Substitutions in a minibinder against a Mob1/phocein family protein

An arginine stands out on one helix of the target, its charged tip beside a strip of isoleucine, leucine and valine side chains. The target was a Mob1/phocein family protein from Euteleostomi, possibly a single domain of it, and the binder was a helical minibinder of 85 residues. Nothing was measured here: every structure and outcome came from a computational prediction.

Target sequence: MQSAAVKTVGVPFPKNFLQICKKILCRLFRVFVHVYIHHFDRVIVMGAEAHVNTCYKHFYYFVTEMNLIDRKELEPLVSVSAVYRYTL

Starting binder sequence: DPEELKDVDIREFLSLFSDPEKSRNFFKRLYLLSEKSSSKKKRIFAKRLFDILYERLTLFEEIYKNKTGIRKKIESVLKIMEEFL

In silico complex, binder last:
């Protein structure tokens, strides 16, 4: 019986591979914002504030340099969270 | 429940990895791109994406350690990723 692997070998990688990666990164961004809103006290208990901020900076640089997330999608959630949750 | 709604984003993210074999194939593809692509940009992209995902999931495992369903799903994804380290 021919398997899905045999069919895949004869076919190019899915056209939407980059779009799948972008979807993953967009959802990852939302989780990160959620952590700032609802779990930052746990981040403080872990002593991980600088690590979390460094991870966000590396993520932000990566997605903007590679043009993977529309900057408009980053603005509304980050601005609201940063103003009301992170800076307090 | 308002507390359950707070976790919707992590659950939606993890739903992208709900099928272990599709997840393994995705991470295998990233690994192969990072090691064997002739394009330097694709090698860097694949390496950075893998590292960002691993770094973030490791962090989220600790943040969500008391939410057993979420924690166990994160652990299962990390276990798959560790096949390619």
């Amino acid at each position: 019986m021919q398997s899905a692997a045999v069919k895949t070998v004869g076919v190019p990688f899915p056209k939407n591979f980059l779009q799948i990666c972008k979807k993953i990164l967009c959802r990852l961004f939302r989780v990160f914002v959620h952590v700032y809103i609802h779990h930052f006290d746990r981040v403080i208990v872990m002593g991980a504030e600088a690590h979390v901020n460094t991870c966000y900076k590396h993520f932000y640089y990566f997605v903007t340099e590679m043009n993977l997330i529309d900057r408009k999608e980053l603005e509304p959630l980050v601005s609201v969270s940063a103003v009301y949750r992170y800076t307090l | 429940d308002p507390e359950e709604l707070k976790d919707v984003d992590i659950r939606e993210f993890l739903s992208l990895f709900s099928d272990p074999e599709k997840s393994r194939n995705f991470f295998k593809r990233l690994y192969l791109l990072s090691e064997k692509s002739s394009s330097k940009k694709k090698r860097i992209f694949a390496k950075r994406l893998f590292d960002i995902l691993y770094e973030r999931l490791t962090l989220f495992e600790e943040i969500y350690k008391n939410k057993t369903g979420i924690r166990k799903k994160i652990e299962s994804v990390l276990k798959i990723m560790e096949e390619f380290l």

That arginine was Arg27. In the starting model, the binder's first helix lay along it and the neighboring Ile24, Leu28 and Val31. The second helix covered the target's Phe17, and the third ran from the target's Phe62 past Cys55 to Met46. Each round altered the running best, which at first was this starting design.

Round 1 tried F13L, and the design ranked about the same. The binder's Phe13, in the first helix, had rested against the target's Arg27, Leu28 and Val31, and leucine reached them all. An aromatic ring therefore seemed unnecessary, though with nothing gained, phenylalanine stayed.

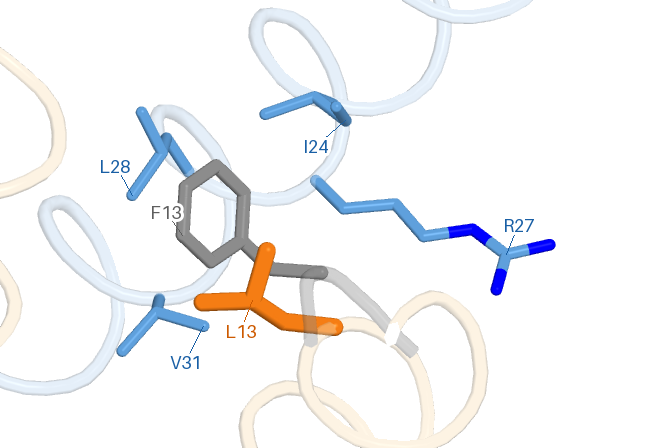
F13L beside the target's Ile24, Arg27, Leu28 and Val31, with the old side chain gray, the new one orange and target residues blue. The close-ups each come from a single predicted structure, whose polar contacts are dashed; the discussion ignores those that don't recur across predictions.

In round 2, F13P came out far behind in the prediction. Proline still touched the target's Arg27 and Leu28 but missed Val31. Nearby, the binder's Asp9 left the target's Arg30 and Val31, and its Lys6 lost a backbone hydrogen bond to His34. Proline lacks the amide hydrogen a helix relies on, so it may have disturbed this whole stretch.

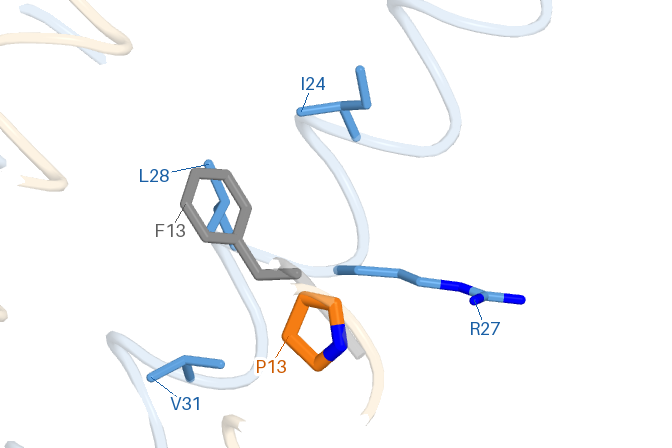
F13P with the target's Ile24, Arg27, Leu28 and Val31.

Round 3 placed valine at the same position, F13V, and computed binding went down. Valine also fell short of the target's Val31. The binder's Glu12 gained a salt bridge to Arg27, but the hydrogen bonds from Glu12 and Ser15 to that arginine disappeared, as did Leu16's contact with it. Position 13 apparently needed a side chain at least as long as leucine.

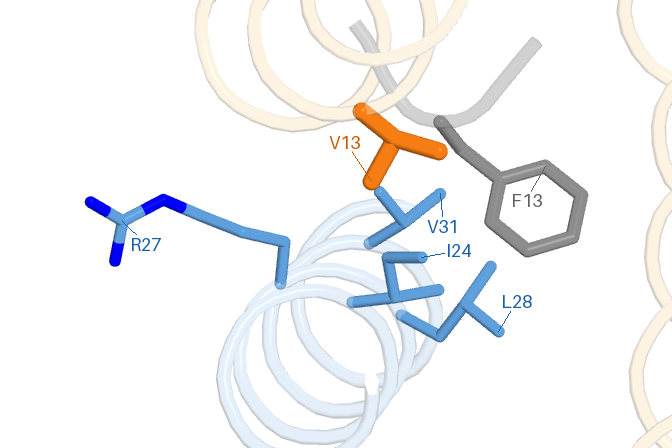
F13V with the target's Ile24, Arg27, Leu28 and Val31.

F17W and R48H, paired in round 4, left the ranking essentially unchanged. Tryptophan in the binder's first helix met the target's Ile24, as phenylalanine had. Histidine in the third helix kept arginine's contact with the target's Phe62 and added a hydrogen bond to His58. That new bond brought no net advantage, and neither substitution was kept.

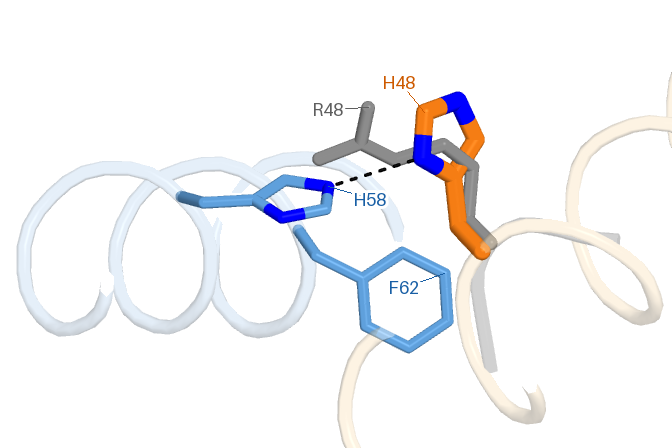
R48H with the target's His58 and Phe62.

Round 5 combined D9N with L53T and ranked worse. Asparagine preserved Asp9's contacts with the target's Arg30 and Val31, although it removed a negative charge near an arginine. In the binder's third helix, Leu53 had leaned on the target's Ile24, whereas the shorter, more polar threonine only grazed Ile24 and Leu28. Either change could have caused the decline.

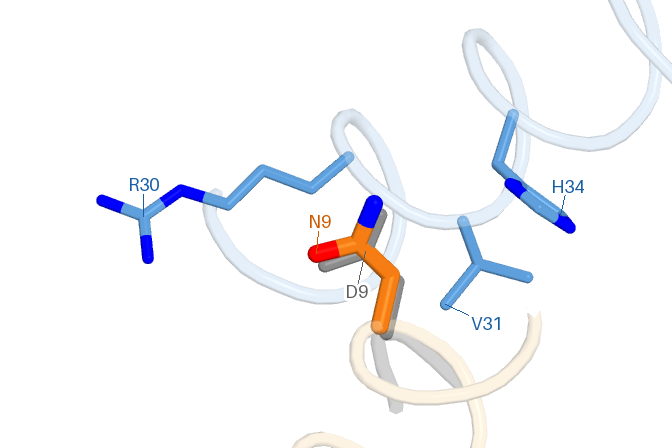
D9N with the target's Arg30, Val31 and His34.

N66H, in round 6, was computed to be strongly unfavorable. The binder's Asn66 sat in a loop just past the third helix and made no lasting contact with the target, yet with histidine there the complex could not be placed with confidence. The contacts offered no explanation.

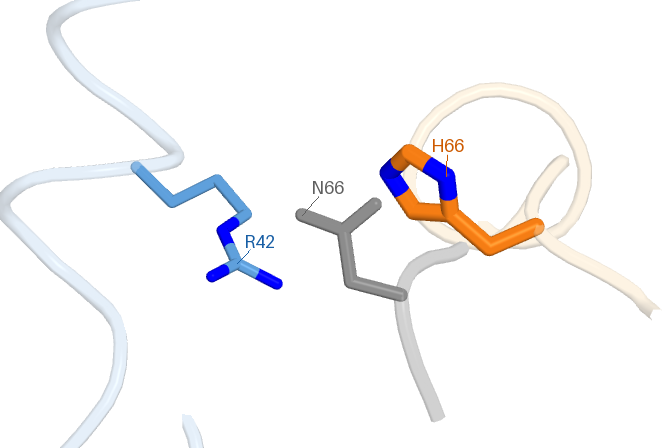
N66H near the target's Arg42, with the variant laid onto the earlier design's pose.

Round 7 brought F45Y and L53I together, and the design ranked far worse. The binder's Phe45, in the third helix, had nestled among the target's Leu18, Cys21, Phe62 and Leu68. Tyrosine lay against the target's Pro12, Phe13 and Met66 instead, while isoleucine at 53 still touched Ile24. The added hydroxyl may have been unwelcome in that nonpolar pocket, but a share of the loss could have belonged to isoleucine.

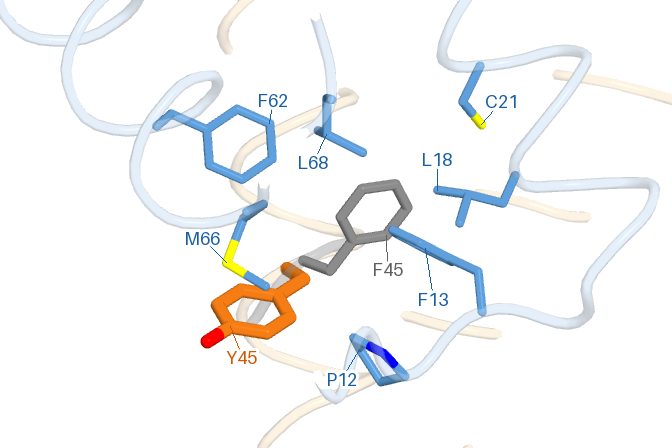
F45Y with the target's Pro12, Phe13, Leu18, Cys21, Phe62, Met66 and Leu68.

In round 8, L53E alone was predicted to destabilize the complex severely. Where the binder's leucine had met the target's Ile24, glutamate yielded no reliable binding arrangement. Burying a carboxylate against hydrocarbon strips away its water without supplying a partner, which was a likely cause.

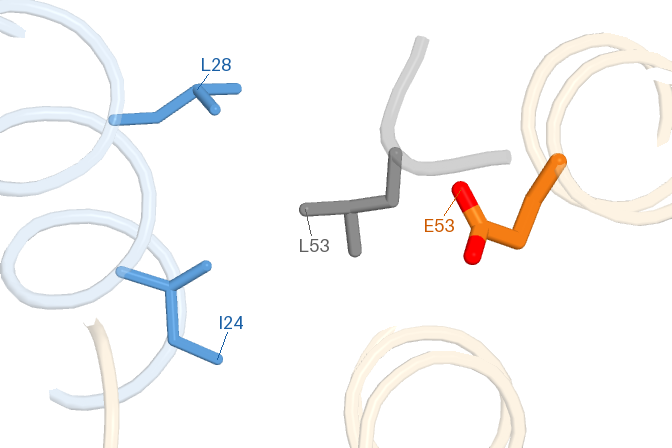
L53E near the target's Ile24 and Leu28, with the variant laid onto the earlier design's pose.

With R29S and F45T in round 9, computed binding dropped sharply. Arg29, in the binder's second helix, had lain across the target's Phe13 and Phe17, and serine held on to neither. Threonine at 45 touched the target's Phe17 and Phe62 but gave up Leu18, Cys21 and Leu68. Both substitutions shrank side chains that covered nonpolar surface, and their effects could not be separated.

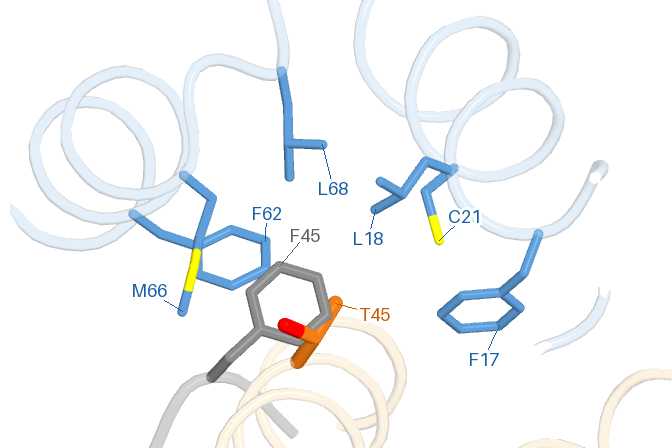
F45T with the target's Phe17, Leu18, Cys21, Phe62, Met66 and Leu68.

Round 10 tested I44L, which came out level with the running best. Ile44, in the binder's third helix, only brushed the target's Met66, and leucine made no consistent contact. Exchanging similar side chains at the rim seemed to matter little, and isoleucine stayed.

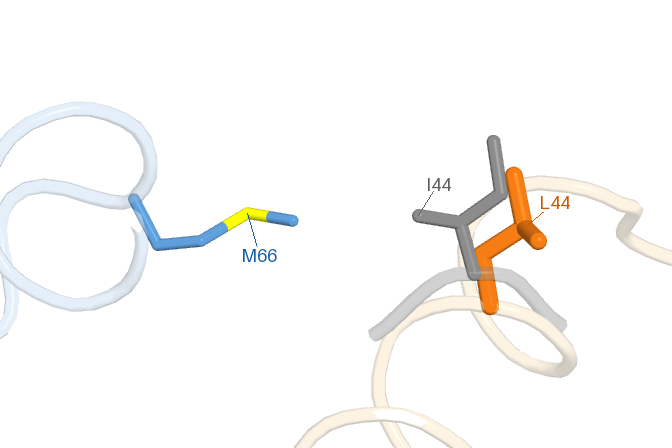
I44L with the target's Met66.

E61K followed in round 11 and made no appreciable difference to the prediction. Neither glutamate nor lysine engaged the target from this spot on the binder's third helix, which probably explained why even a reversed charge was tolerated. It was not carried forward.

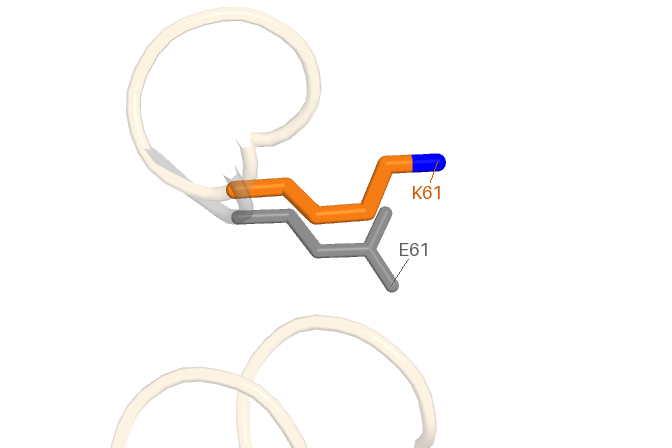
E61K, with no target residue close enough to be drawn.

Round 12 introduced L53N, and the design fell far behind in the prediction. As with glutamate, no trustworthy model of the complex emerged to replace the one in which the binder's Leu53 met the target's Ile24. Asparagine is neutral and close to leucine in size, so polarity, even without charge, looked like the problem.

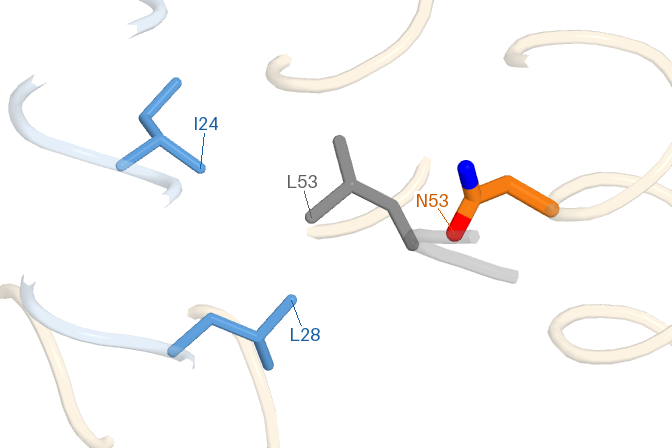
L53N near the target's Ile24 and Leu28, with the variant laid onto the earlier design's pose.

After L16A in round 13, computed binding was about the same. Leu16, in the binder's first helix, had spanned the target's Lys23, Ile24 and Arg27, while alanine retained only Ile24. The binder's Phe13 also came to touch Ile24, perhaps compensating, although Leu53 lost that contact. Leucine's extra reach appeared dispensable, but alanine offered no gain and was not adopted.

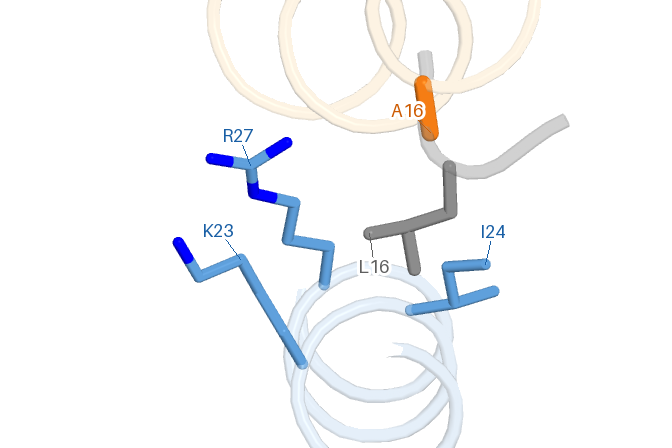
L16A with the target's Lys23, Ile24 and Arg27.

Round 14 made the substitution I63R, which ranked far worse. Near the end of the binder's third helix, Ile63 had rested on the target's Val35, His39 and Met46, with a backbone hydrogen bond to Arg42. Arginine sustained none of this, and the binder's Leu59 and Tyr64 lost the target's Val52 and His39, respectively. A long, positive side chain probably suited neither the nonpolar patch nor the nearby Arg42.

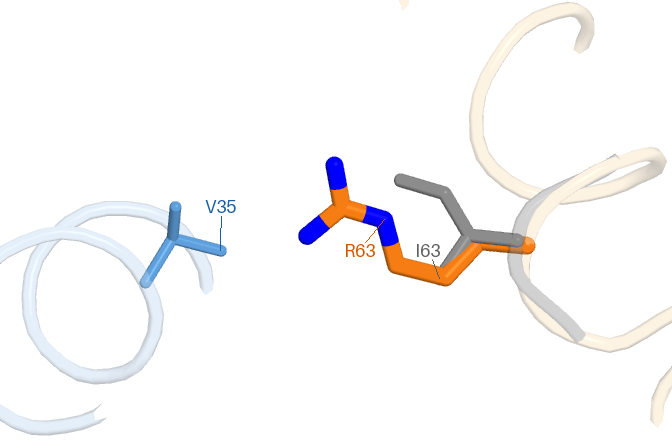
I63R near the target's Val35, with the old binder laid onto the new pose.

R29K, in round 15, was computed to be roughly neutral and was not kept. Lysine remained on the target's Phe17 but let go of the target's Phe13. Its long stem and positive charge resemble arginine's and seemed an adequate replacement.

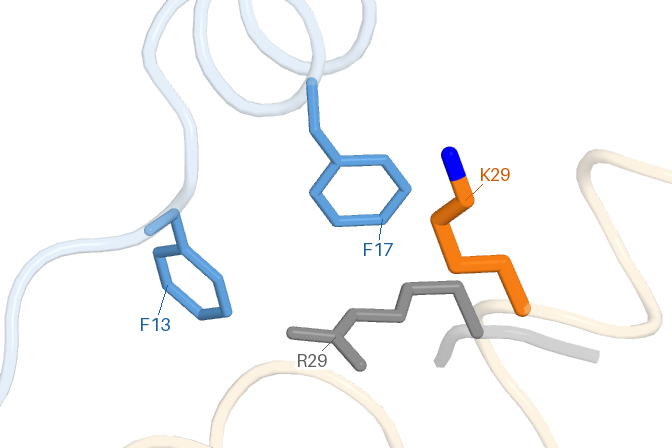
R29K with the target's Phe13 and Phe17.

Round 16 paired I10W with S15E in the binder's first helix, and the design came out ahead in the prediction. Tryptophan took over isoleucine's contact with the target's Val31, offering a broader nonpolar face. Glutamate turned serine's hydrogen bond to the target's Arg27 into a salt bridge. The binder's Glu4 also gained hydrogen bonds to the target's His34 and His39, while Lys6 lost its own to His34. Fuller packing and charge pairing were both plausible causes, and neither was tested alone. Both substitutions entered the new running best.

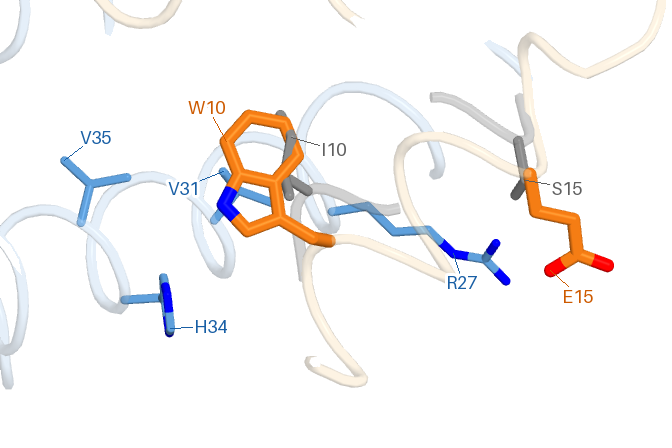
I10W and S15E with the target's Arg27, Val31, His34 and Val35.

On that background, round 17 added F13Y and R29W, and computed binding went down steeply. Tyrosine kept phenylalanine's contacts with the target's Arg27, Leu28 and Val31. Arg29 had by then touched only the target's Phe17, whereas tryptophan also spread over the target's loop from Val11 to Pro14, hydrogen bonding to its backbone. The binder's Glu4 lost its links to His34 and His39. A poorly accommodated hydroxyl or a pose shifted by the bulky indole might have been responsible, but the extra contacts did not mean a better design.

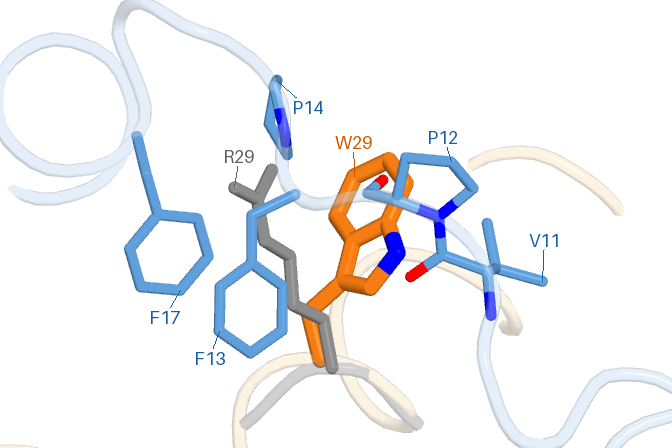
R29W with the target's Val11, Pro12, Phe13, Pro14 and Phe17, with the old binder laid onto the new pose.

In round 18, R56S ranked better than the running best. Arg56, in the binder's third helix, had lain against the target's Leu28, Phe32 and Phe59 and hydrogen bonded to the backbone of Cys55. Serine touched only Phe32. The binder's Lys42 gained a hydrogen bond to the backbone of the target's Pro12, and its Leu59 reached His51, while Glu4 parted from His34 and His39. Removing a bulky charge from nonpolar surroundings may have outweighed the lost contacts. The substitution was kept.

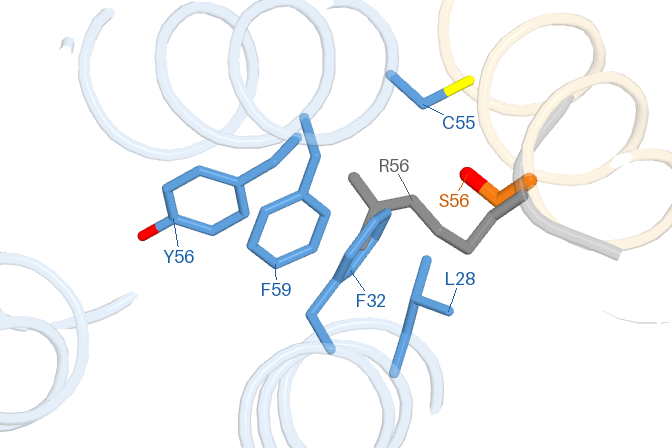
R56S with the target's Leu28, Phe32, Cys55, Tyr56 and Phe59.

The best design overall carried I10W, S15E and R56S. It ranked far better than the starting design, and its interface was predicted with confidence.

Final binder sequence: DPEELKDVDWREFLELFSDPEKSRNFFKRLYLLSEKSSSKKKRIFAKRLFDILYESLTLFEEIYKNKTGIRKKIESVLKIMEEFL

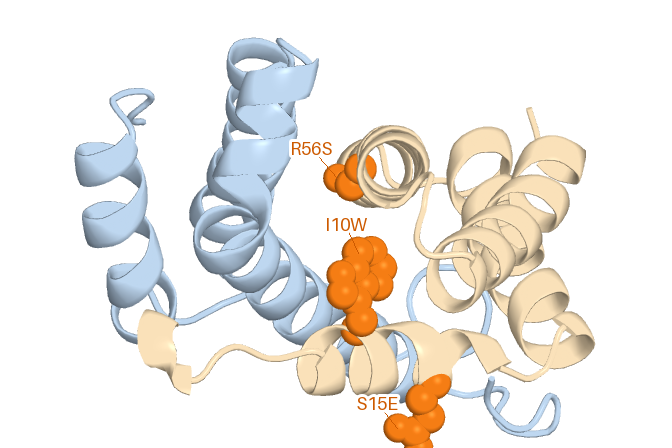
The final complex, with the target pale blue, the binder pale orange and the side chains that differ from the start as orange spheres.

For this target, the predictions favored a nonpolar core with charge pairing at its edge. Binder position 13 needed phenylalanine or leucine, long enough to reach the target's Val31. Leucine at 53 suited the target's Ile24, and isoleucine at 63 suited the patch around Met46. Phenylalanine at 45 filled the pocket by the target's Cys21 and Phe62, although its replacements were only tested in pairs. Arginine or lysine served at 29, over the target's Phe17. Tryptophan at 10 and glutamate at 15, facing the target's Val31 and Arg27, were favored together, and a small serine was preferred to arginine at 56, beside Phe32.

The predictions disfavored proline or valine at 13, polar side chains at 53, arginine at 63 and, for unclear reasons, histidine at 66. The substitutions tried at 16, 44 and 61 mattered little. Matching each side chain's size and polarity to the surface beneath it appeared to count for more than adding contacts.